# Mutating a minibinder against a DUF4911 domain-containing protein

The target is a bacterial protein containing DUF4911, a domain of unknown function. The site combines a helix bearing exposed hydrophobic and charged side chains with neighboring strands and loops. A 93-residue minibinder was modelled against it, making contact mainly through its first and second helices.

Target sequence: MSETTATDQLRPIFLKLPPDNIVQLKFTLESYEGLGILRTLDSDTGEVVILALEDTLADVESLLESIKGELGMRKIEAPESLEGDWLLMGM

Starting binder sequence: MLLEFVELVEKEIRFFLKYLKRKNASPDELLNKLEKFQQDVINDYKLLVENKAKKLDPSDLDELKKEYSEAKEYLKEKIDEIKREILEEELKR

Modelled complex:
Amino acid sequence: MSETTATDQLRPIFLKLPPDNIVQLKFTLESYEGLGILRTLDSDTGEVVILALEDTLADVESLLESIKGELGMRKIEAPESLEGDWLLMGM
Amino acid sequence: MLLEFVELVEKEIRFFLKYLKRKNASPDELLNKLEKFQQDVINDYKLLVENKAKKLDPSDLDELKKEYSEAKEYLKEKIDEIKREILEEELKR
Repeated sequence: MSETTATDQLRPIFLKLPPDNIVQLKFTLESYEGLGILRTLDSDTGEVVILALEDTLADVESLLESIKGELGMRKIEAPESLEGDWLLMGM
Repeated sequence: MLLEFVELVEKEIRFFLKYLKRKNASPDELLNKLEKFQQDVINDYKLLVENKAKKLDPSDLDELKKEYSEAKEYLKEKIDEIKREILEEELKR
């Protein structure tokens, strides 16, 4: 079955990594213009979300794969509650 | 070295503008989303500052606070500029 093309919406990638590495991940991702942005969900547990666009998602995932071992990160399920996070809920 | 929040402000605004250009949102929706984006950026920077501050001595903490304050001010100036541009384009219609 063909994928339904998602129009113009942000594509979240939920990750967990050591809190001390959040800043490095953010700078590495955002050093590329227009690739995506990182938002911290829980700085104590190291839970973050990366927001990409449909056309940058593959590049973001490739970058994450290339550095995941260095930063100790893994993908996680979307948090059960996204309360107060307008960017994730309706964008 | 500290987080250099000012440098990140430009990158985050450029990403958000790219997203907004694809949405075909109304001018009112664009203005509302820019307000929310500004607050979202400030909140995330606050979390990063708080996490970093736990490991800094007093002199480095003062510099981190200064960088954070400068980034907030720069963000506000850029968001206001973009809002004015949106309103000017609306008035040409």

All structures and binding effects described here were computed, not measured. Each trial mutated the baseline, meaning the best design up to that point, and was compared with it. Mutations always refer to the binder.

## Trial 1: F15Y/R22M

In the binder's first helix, F15 lay against target L10, G34 through I37, A52 and L53. Binder R22 touched target D8 and L53 and formed a salt bridge with D55.

The pair was predicted to weaken binding and was dropped. Y15 made hydrogen bonds to target T56 and the L35 and L53 backbones but left L10, while M22 touched only D8. The new hydrogen bonds may not have repaid the lost salt bridge and the cost of burying a hydroxyl.

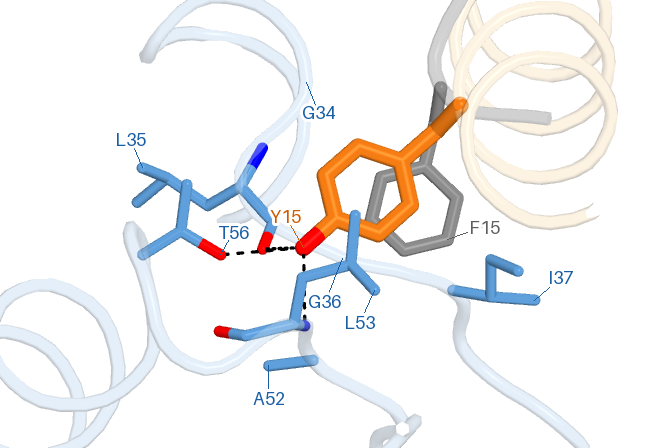
F15Y near target G34, I37, L53 and T56, with the old side chain gray, the new one orange and target residues blue. The close-ups each come from a single predicted structure, whose polar contacts are dashed; only those that persist from model to model count as bonds in the text.

## Trial 2: E12D/Y19Q

Binder E12, in the first helix, formed salt bridges with target K26 and R39 while lying against I37 and the like-charged E30. Binder Y19 rested on target L10, L53 and M91.

Computed binding went down sharply, and the baseline stayed. The variant could not be placed reliably on the target. Aspartate has less reach than glutamate, and glutamine lacks an aromatic face, so either change could have been responsible.

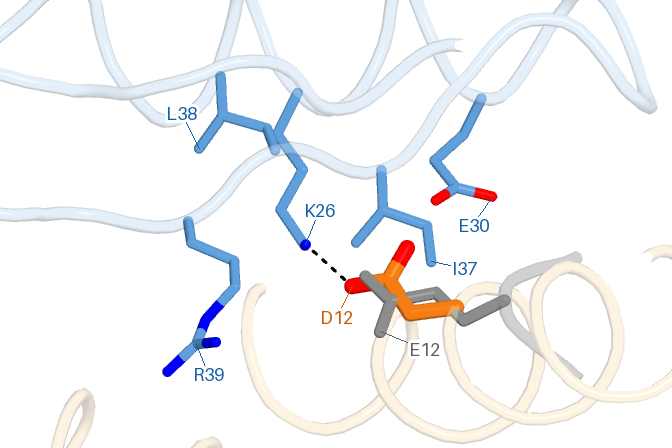
E12D with target K26, E30, I37 and R39.

## Trial 3: E4P/K18R

Binder E4, in the N-terminal loop, only grazed target F27. K18, in the binder's first helix, leaned on target L53.

This combination was predicted to be beneficial and became the baseline. R18 kept the L53 contact, adding a salt bridge to target D55 and a hydrogen bond to the G34 backbone. P4 had no consistent partner. Arginine's broad guanidinium group plausibly linked these neighboring sites, although the mutations were not tested separately.

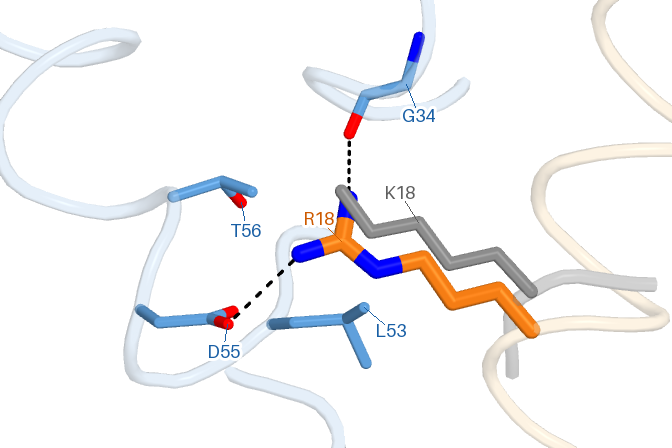
K18R among target G34, L53, D55 and T56.

## Trial 4: V41A/D44N

Both positions lay in the binder's second helix. V41 brushed target R39, while D44 formed salt bridges with target K26 and R39.

The changes were computed to be strongly unfavorable and were discarded. No dependable binding arrangement emerged. Asparagine has aspartate's shape without its charge, making the loss of those salt bridges a reasonable suspect.

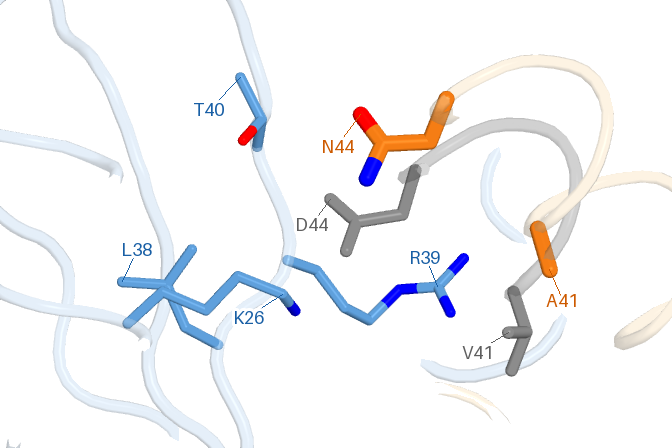
D44N and V41A near target K26, R39 and T40.

## Trial 5: R18Y/R22V

Binder R18 and R22, a helical turn apart, both paired with target D55. R18 also contacted target L53 and the G34 backbone.

The modelled interface deteriorated greatly, so both arginines stayed. Y18 retained only L53, and V22 touched target D8. Neither could balance the charge of D55, which suggests that hydrophobic contact was a poor substitute at this acidic edge.

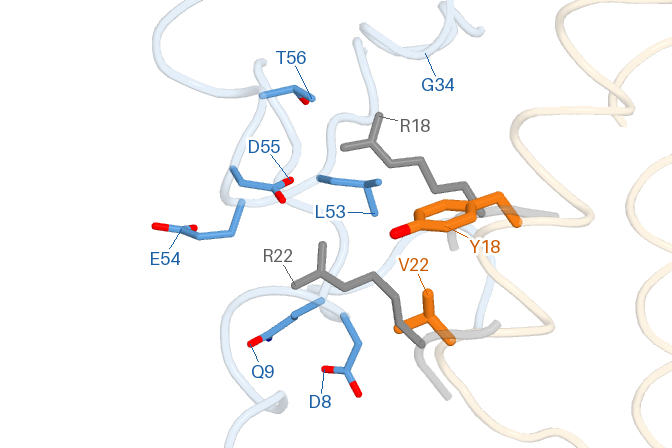
R22V and R18Y with target D8, G34, L53 and D55.

## Trial 6: E12D/R22Y

In the baseline, binder E12 bridged target K26 and R39, and binder R22 paired with target D55.

These mutations were predicted to weaken binding substantially and were not kept. D12 lost its salt bridges yet remained near target E30, and Y22 touched D8 instead of D55. The shorter acid apparently kept the repulsion without reaching its positive partners, though the loss of R22 may also have contributed.

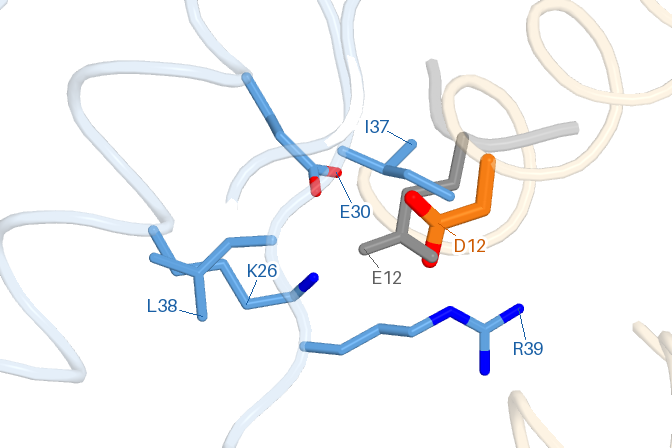
E12D beside target K26, E30 and R39.

## Trial 7: Y19H/D44W

Binder Y19 covered target L10, L53 and M91 and hydrogen-bonded to the M91 backbone. Binder D44 paired with target K26 and R39.

The substitutions were predicted to be highly deleterious, leaving the baseline in place. The model gave no trustworthy contacts. Histidine offers less hydrophobic surface than tyrosine, and tryptophan brings bulk without negative charge, so both were plausible causes.

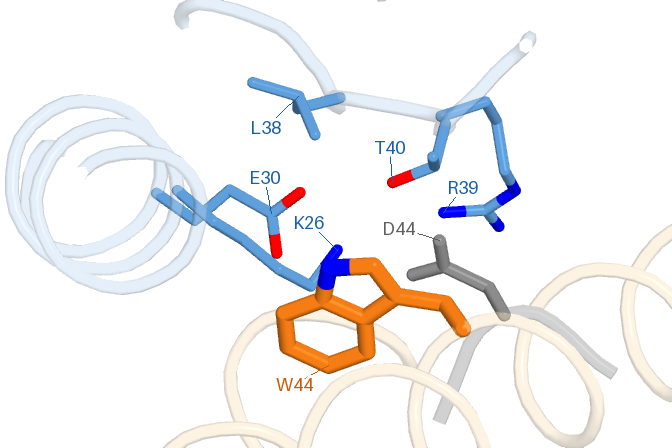
D44W near target K26, R39 and T40, with the variant laid onto the earlier design's pose.

## Trial 8: F5L/L47M

F5, early in the binder's first helix, rested against target F27. L47, in its second helix, met target T40.

The pair was predicted to be neutral and was not adopted. L5 barely reached F27, while M47 preserved the T40 contact. These peripheral positions seemed to tolerate modest changes in hydrophobic shape.

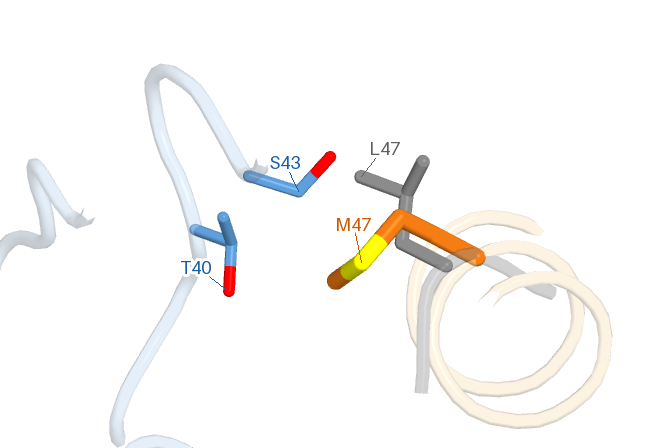
L47M beside target T40 and S43.

## Trial 9: L8E/K33E

Binder L8, in the first helix, lay against target F27 and E30. K33, in the binder's second helix, touched target M91.

Computed binding went down, and the variant was set aside. E8 still met F27 but placed a negative charge near target E30, while the new glutamate at binder position 33 only skimmed target W86. Charge repulsion and a poor match to hydrophobic neighbors could both have contributed.

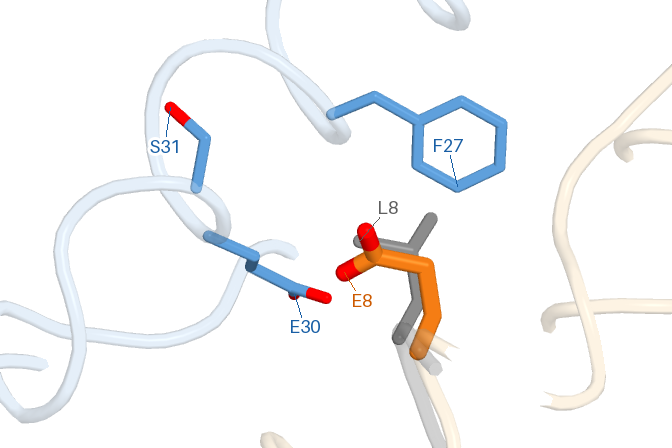
L8E with target F27, E30 and S31.

## Trial 10: Y19S/R22H

Binder Y19 lay across target L10, L53 and M91, next to the salt bridge between binder R22 and target D55.

The result was computed to be very unfavorable, and neither mutation was retained. S19 made only glancing contact with target L10 and M89, and H22 found no stable partner. Small serine probably left the hydrophobic patch uncovered, while mostly neutral histidine could not replace arginine's charge.

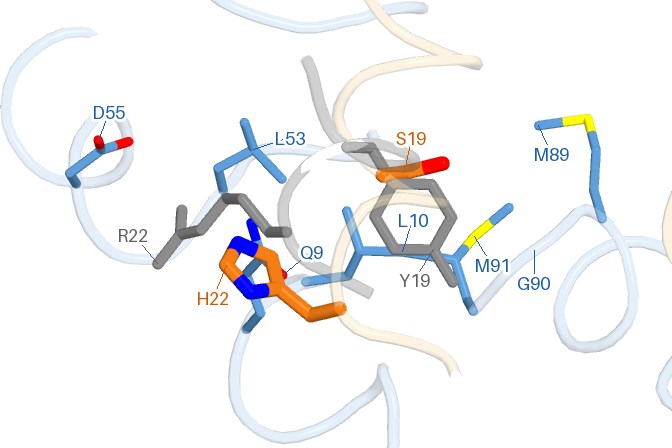
Y19S and R22H near target L10, L53, D55 and M91.

## Trial 11: E12L/R22L

Leucine replaced both binder E12, the partner of target K26 and R39, and binder R22, a partner of target D55.

Predicted binding weakened markedly, so the baseline held. The binder's position on the target became uncertain. Leucine cannot form salt bridges, and removing charge pairs in separate parts of the site was the likely problem.

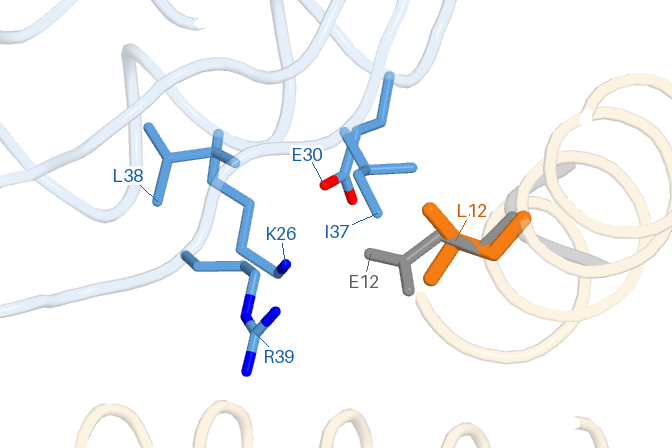
E12L among target K26, E30, I37 and R39.

## Trial 12: K33L/N51L

In the binder's second helix, K33 touched target M91, and N51 hydrogen-bonded to the backbone of target P19.

The modelled interface improved, and this variant became the baseline. Binder L33 settled against target W86, and binder L51 against target I22 and V23. Binder L47 also reached target S43, although binder K55 lost its salt bridge to target D20. Each leucine found hydrophobic partners, which probably outweighed the lost polar contacts, but their separate contributions remained unknown.

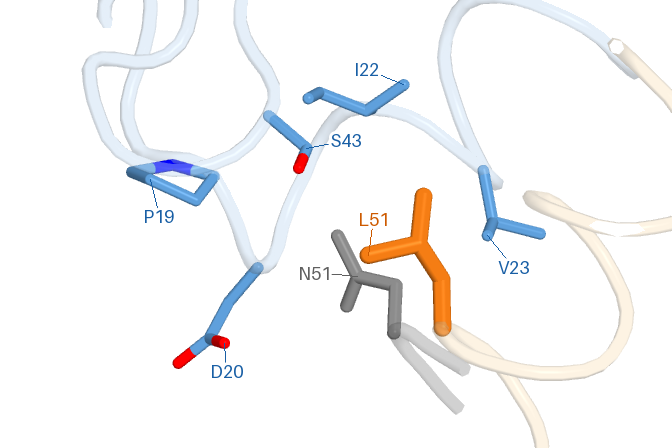
N51L with target P19, I22 and V23.

## Trial 13: E10R/R14K

In the binder's first helix, E10 had no lasting contact with the target, while R14 formed a salt bridge with target E33.

Computed binding was essentially unchanged, and the baseline was kept. Both R10 and K14 paired with target E33. The extra charge may have added little because binder K11 and position 14 already served that acid.

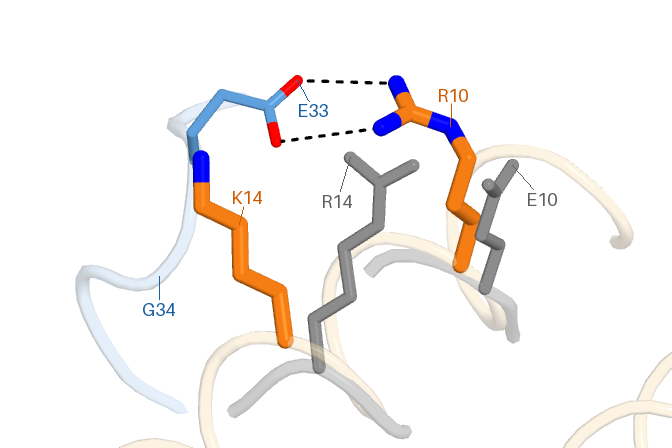
R14K and E10R near target E33 and G34.

## Trial 14: V41A/L48I

Binder V41 lightly touched target R39, and L48, farther along the binder's second helix, lay against target K26.

The exchange was predicted to be neutral and was not carried forward. A41 and I48 kept the same partners, while small gains and losses occurred elsewhere. Tolerance of V41A here pointed to D44N as the likelier cause of the predicted loss in trial 4.

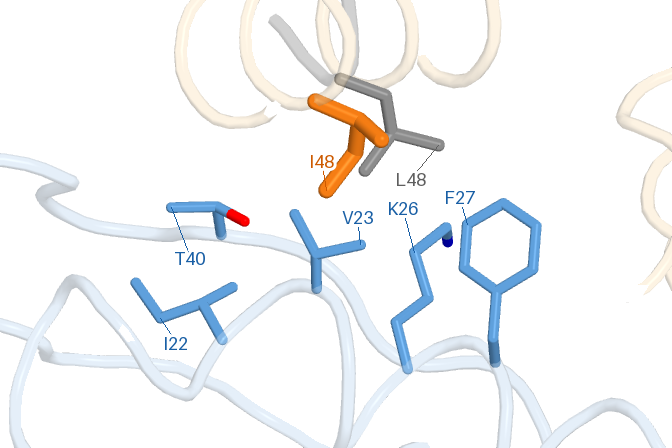
L48I among target I22, V23, K26 and F27.

## Trial 15: L2P/Y19F

L2, in the binder's N-terminal loop, touched target F27. In this baseline, binder Y19 rested on target Q9, L10 and L53.

The modelled interface neither improved nor deteriorated appreciably, so the baseline remained. P2 and F19 preserved those contacts. Alongside the glutamine, histidine and serine variants, this suggested that a large hydrophobic ring mattered more at position 19 than the hydroxyl.

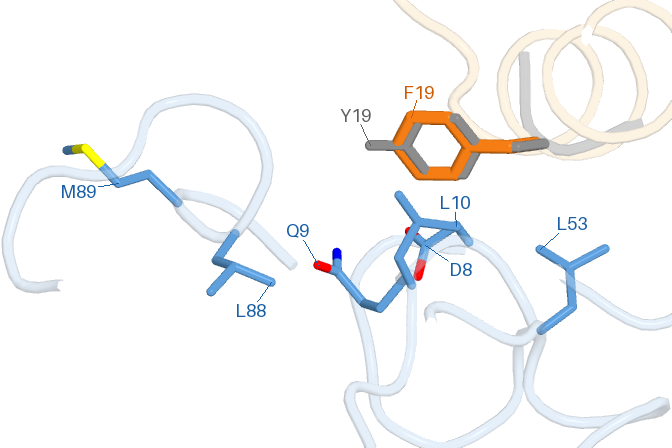
Y19F with target Q9, L10 and L53.

## Trial 16: R14K/K52M

Binder R14 paired with target E33, and K52, in the binder's second helix, lay against target V23.

These mutations were predicted to leave binding about the same and were not adopted. K14 maintained the salt bridge, and M52 kept the V23 contact. Either basic residue seemed adequate at position 14, while position 52 probably contributed through its nonpolar stem.

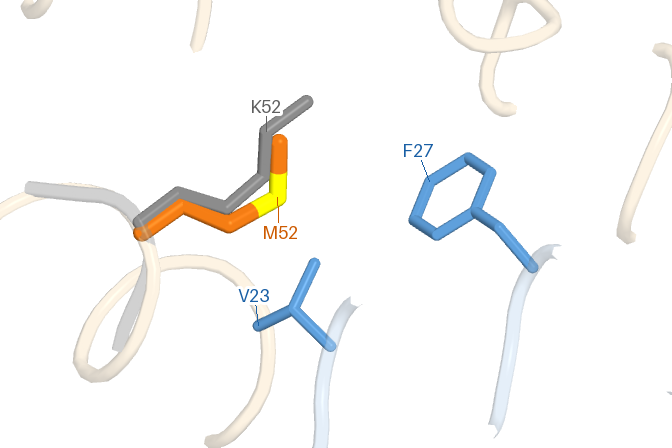
K52M near target V23 and F27.

## Trial 17: D44R/L47Y

Binder D44 formed salt bridges with target K26 and R39, and nearby binder L47 contacted target T40 and S43.

Computed binding fell steeply, and the variant was discarded. No reliable complex was obtained. Arginine would be expected to repel K26 and R39, consistent with the other trials that removed this acid, although crowding by tyrosine could not be excluded.

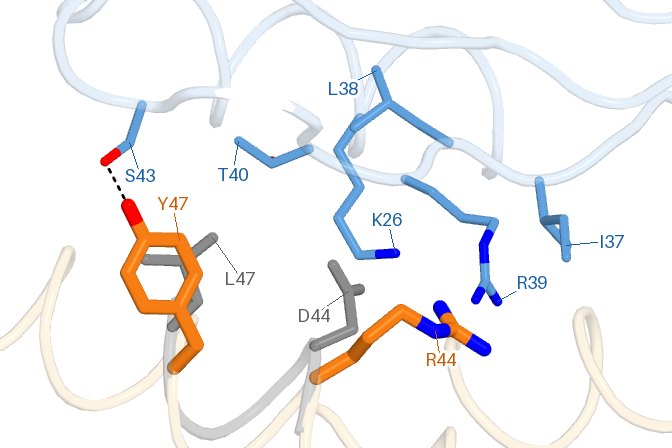
D44R and L47Y with target K26, R39, T40 and S43.

## The resulting design

The best design overall came from trial 12 and carried E4P/K18R/K33L/N51L. It was predicted to bind far better than the starting design, with a confidently modelled interface.

Final binder sequence: MLLPFVELVEKEIRFFLRYLKRKNASPDELLNLLEKFQQDVINDYKLLVELKAKKLDPSDLDELKKEYSEAKEYLKEKIDEIKREILEEELKR

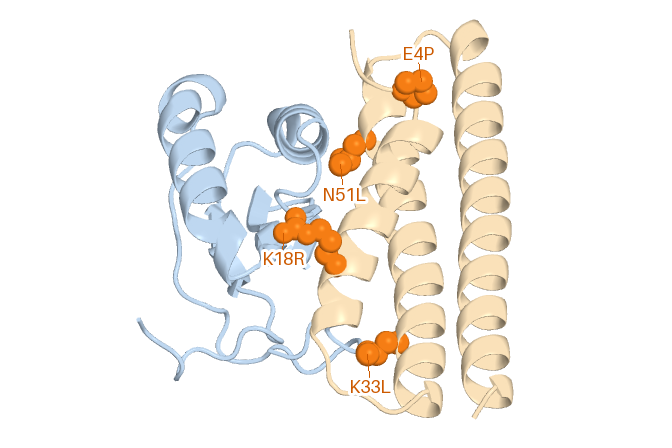
The whole final complex, with the target pale blue, the binder pale orange and side chains that differ from the start as orange spheres.

## What this target wants from a binder

The predictions favor matched charges around a hydrophobic center. On the binder, that means glutamate at 12 and aspartate at 44 facing target K26 and R39, and arginines at 18 and 22 facing target D55. Either lysine or arginine suits binder position 14, opposite target E33.

At the center, the models favor phenylalanine at binder position 15, against target G34 through I37, and tyrosine or phenylalanine at 19, over target L10 and L53. Leucines suit binder position 8 beside target F27, position 33 beside W86, and position 51 beside I22 and V23. Binder positions 2, 5, 41, 47, 48 and 52 tolerated the modest nonpolar substitutions tried.

The predictions argue against shortening binder E12, removing the charge at 12, 22 or 44, putting a smaller polar residue at 19, or adding an acid at 8 near target E30. Because every trial changed two positions together, these preferences are inferences, firmest where several variants agreed.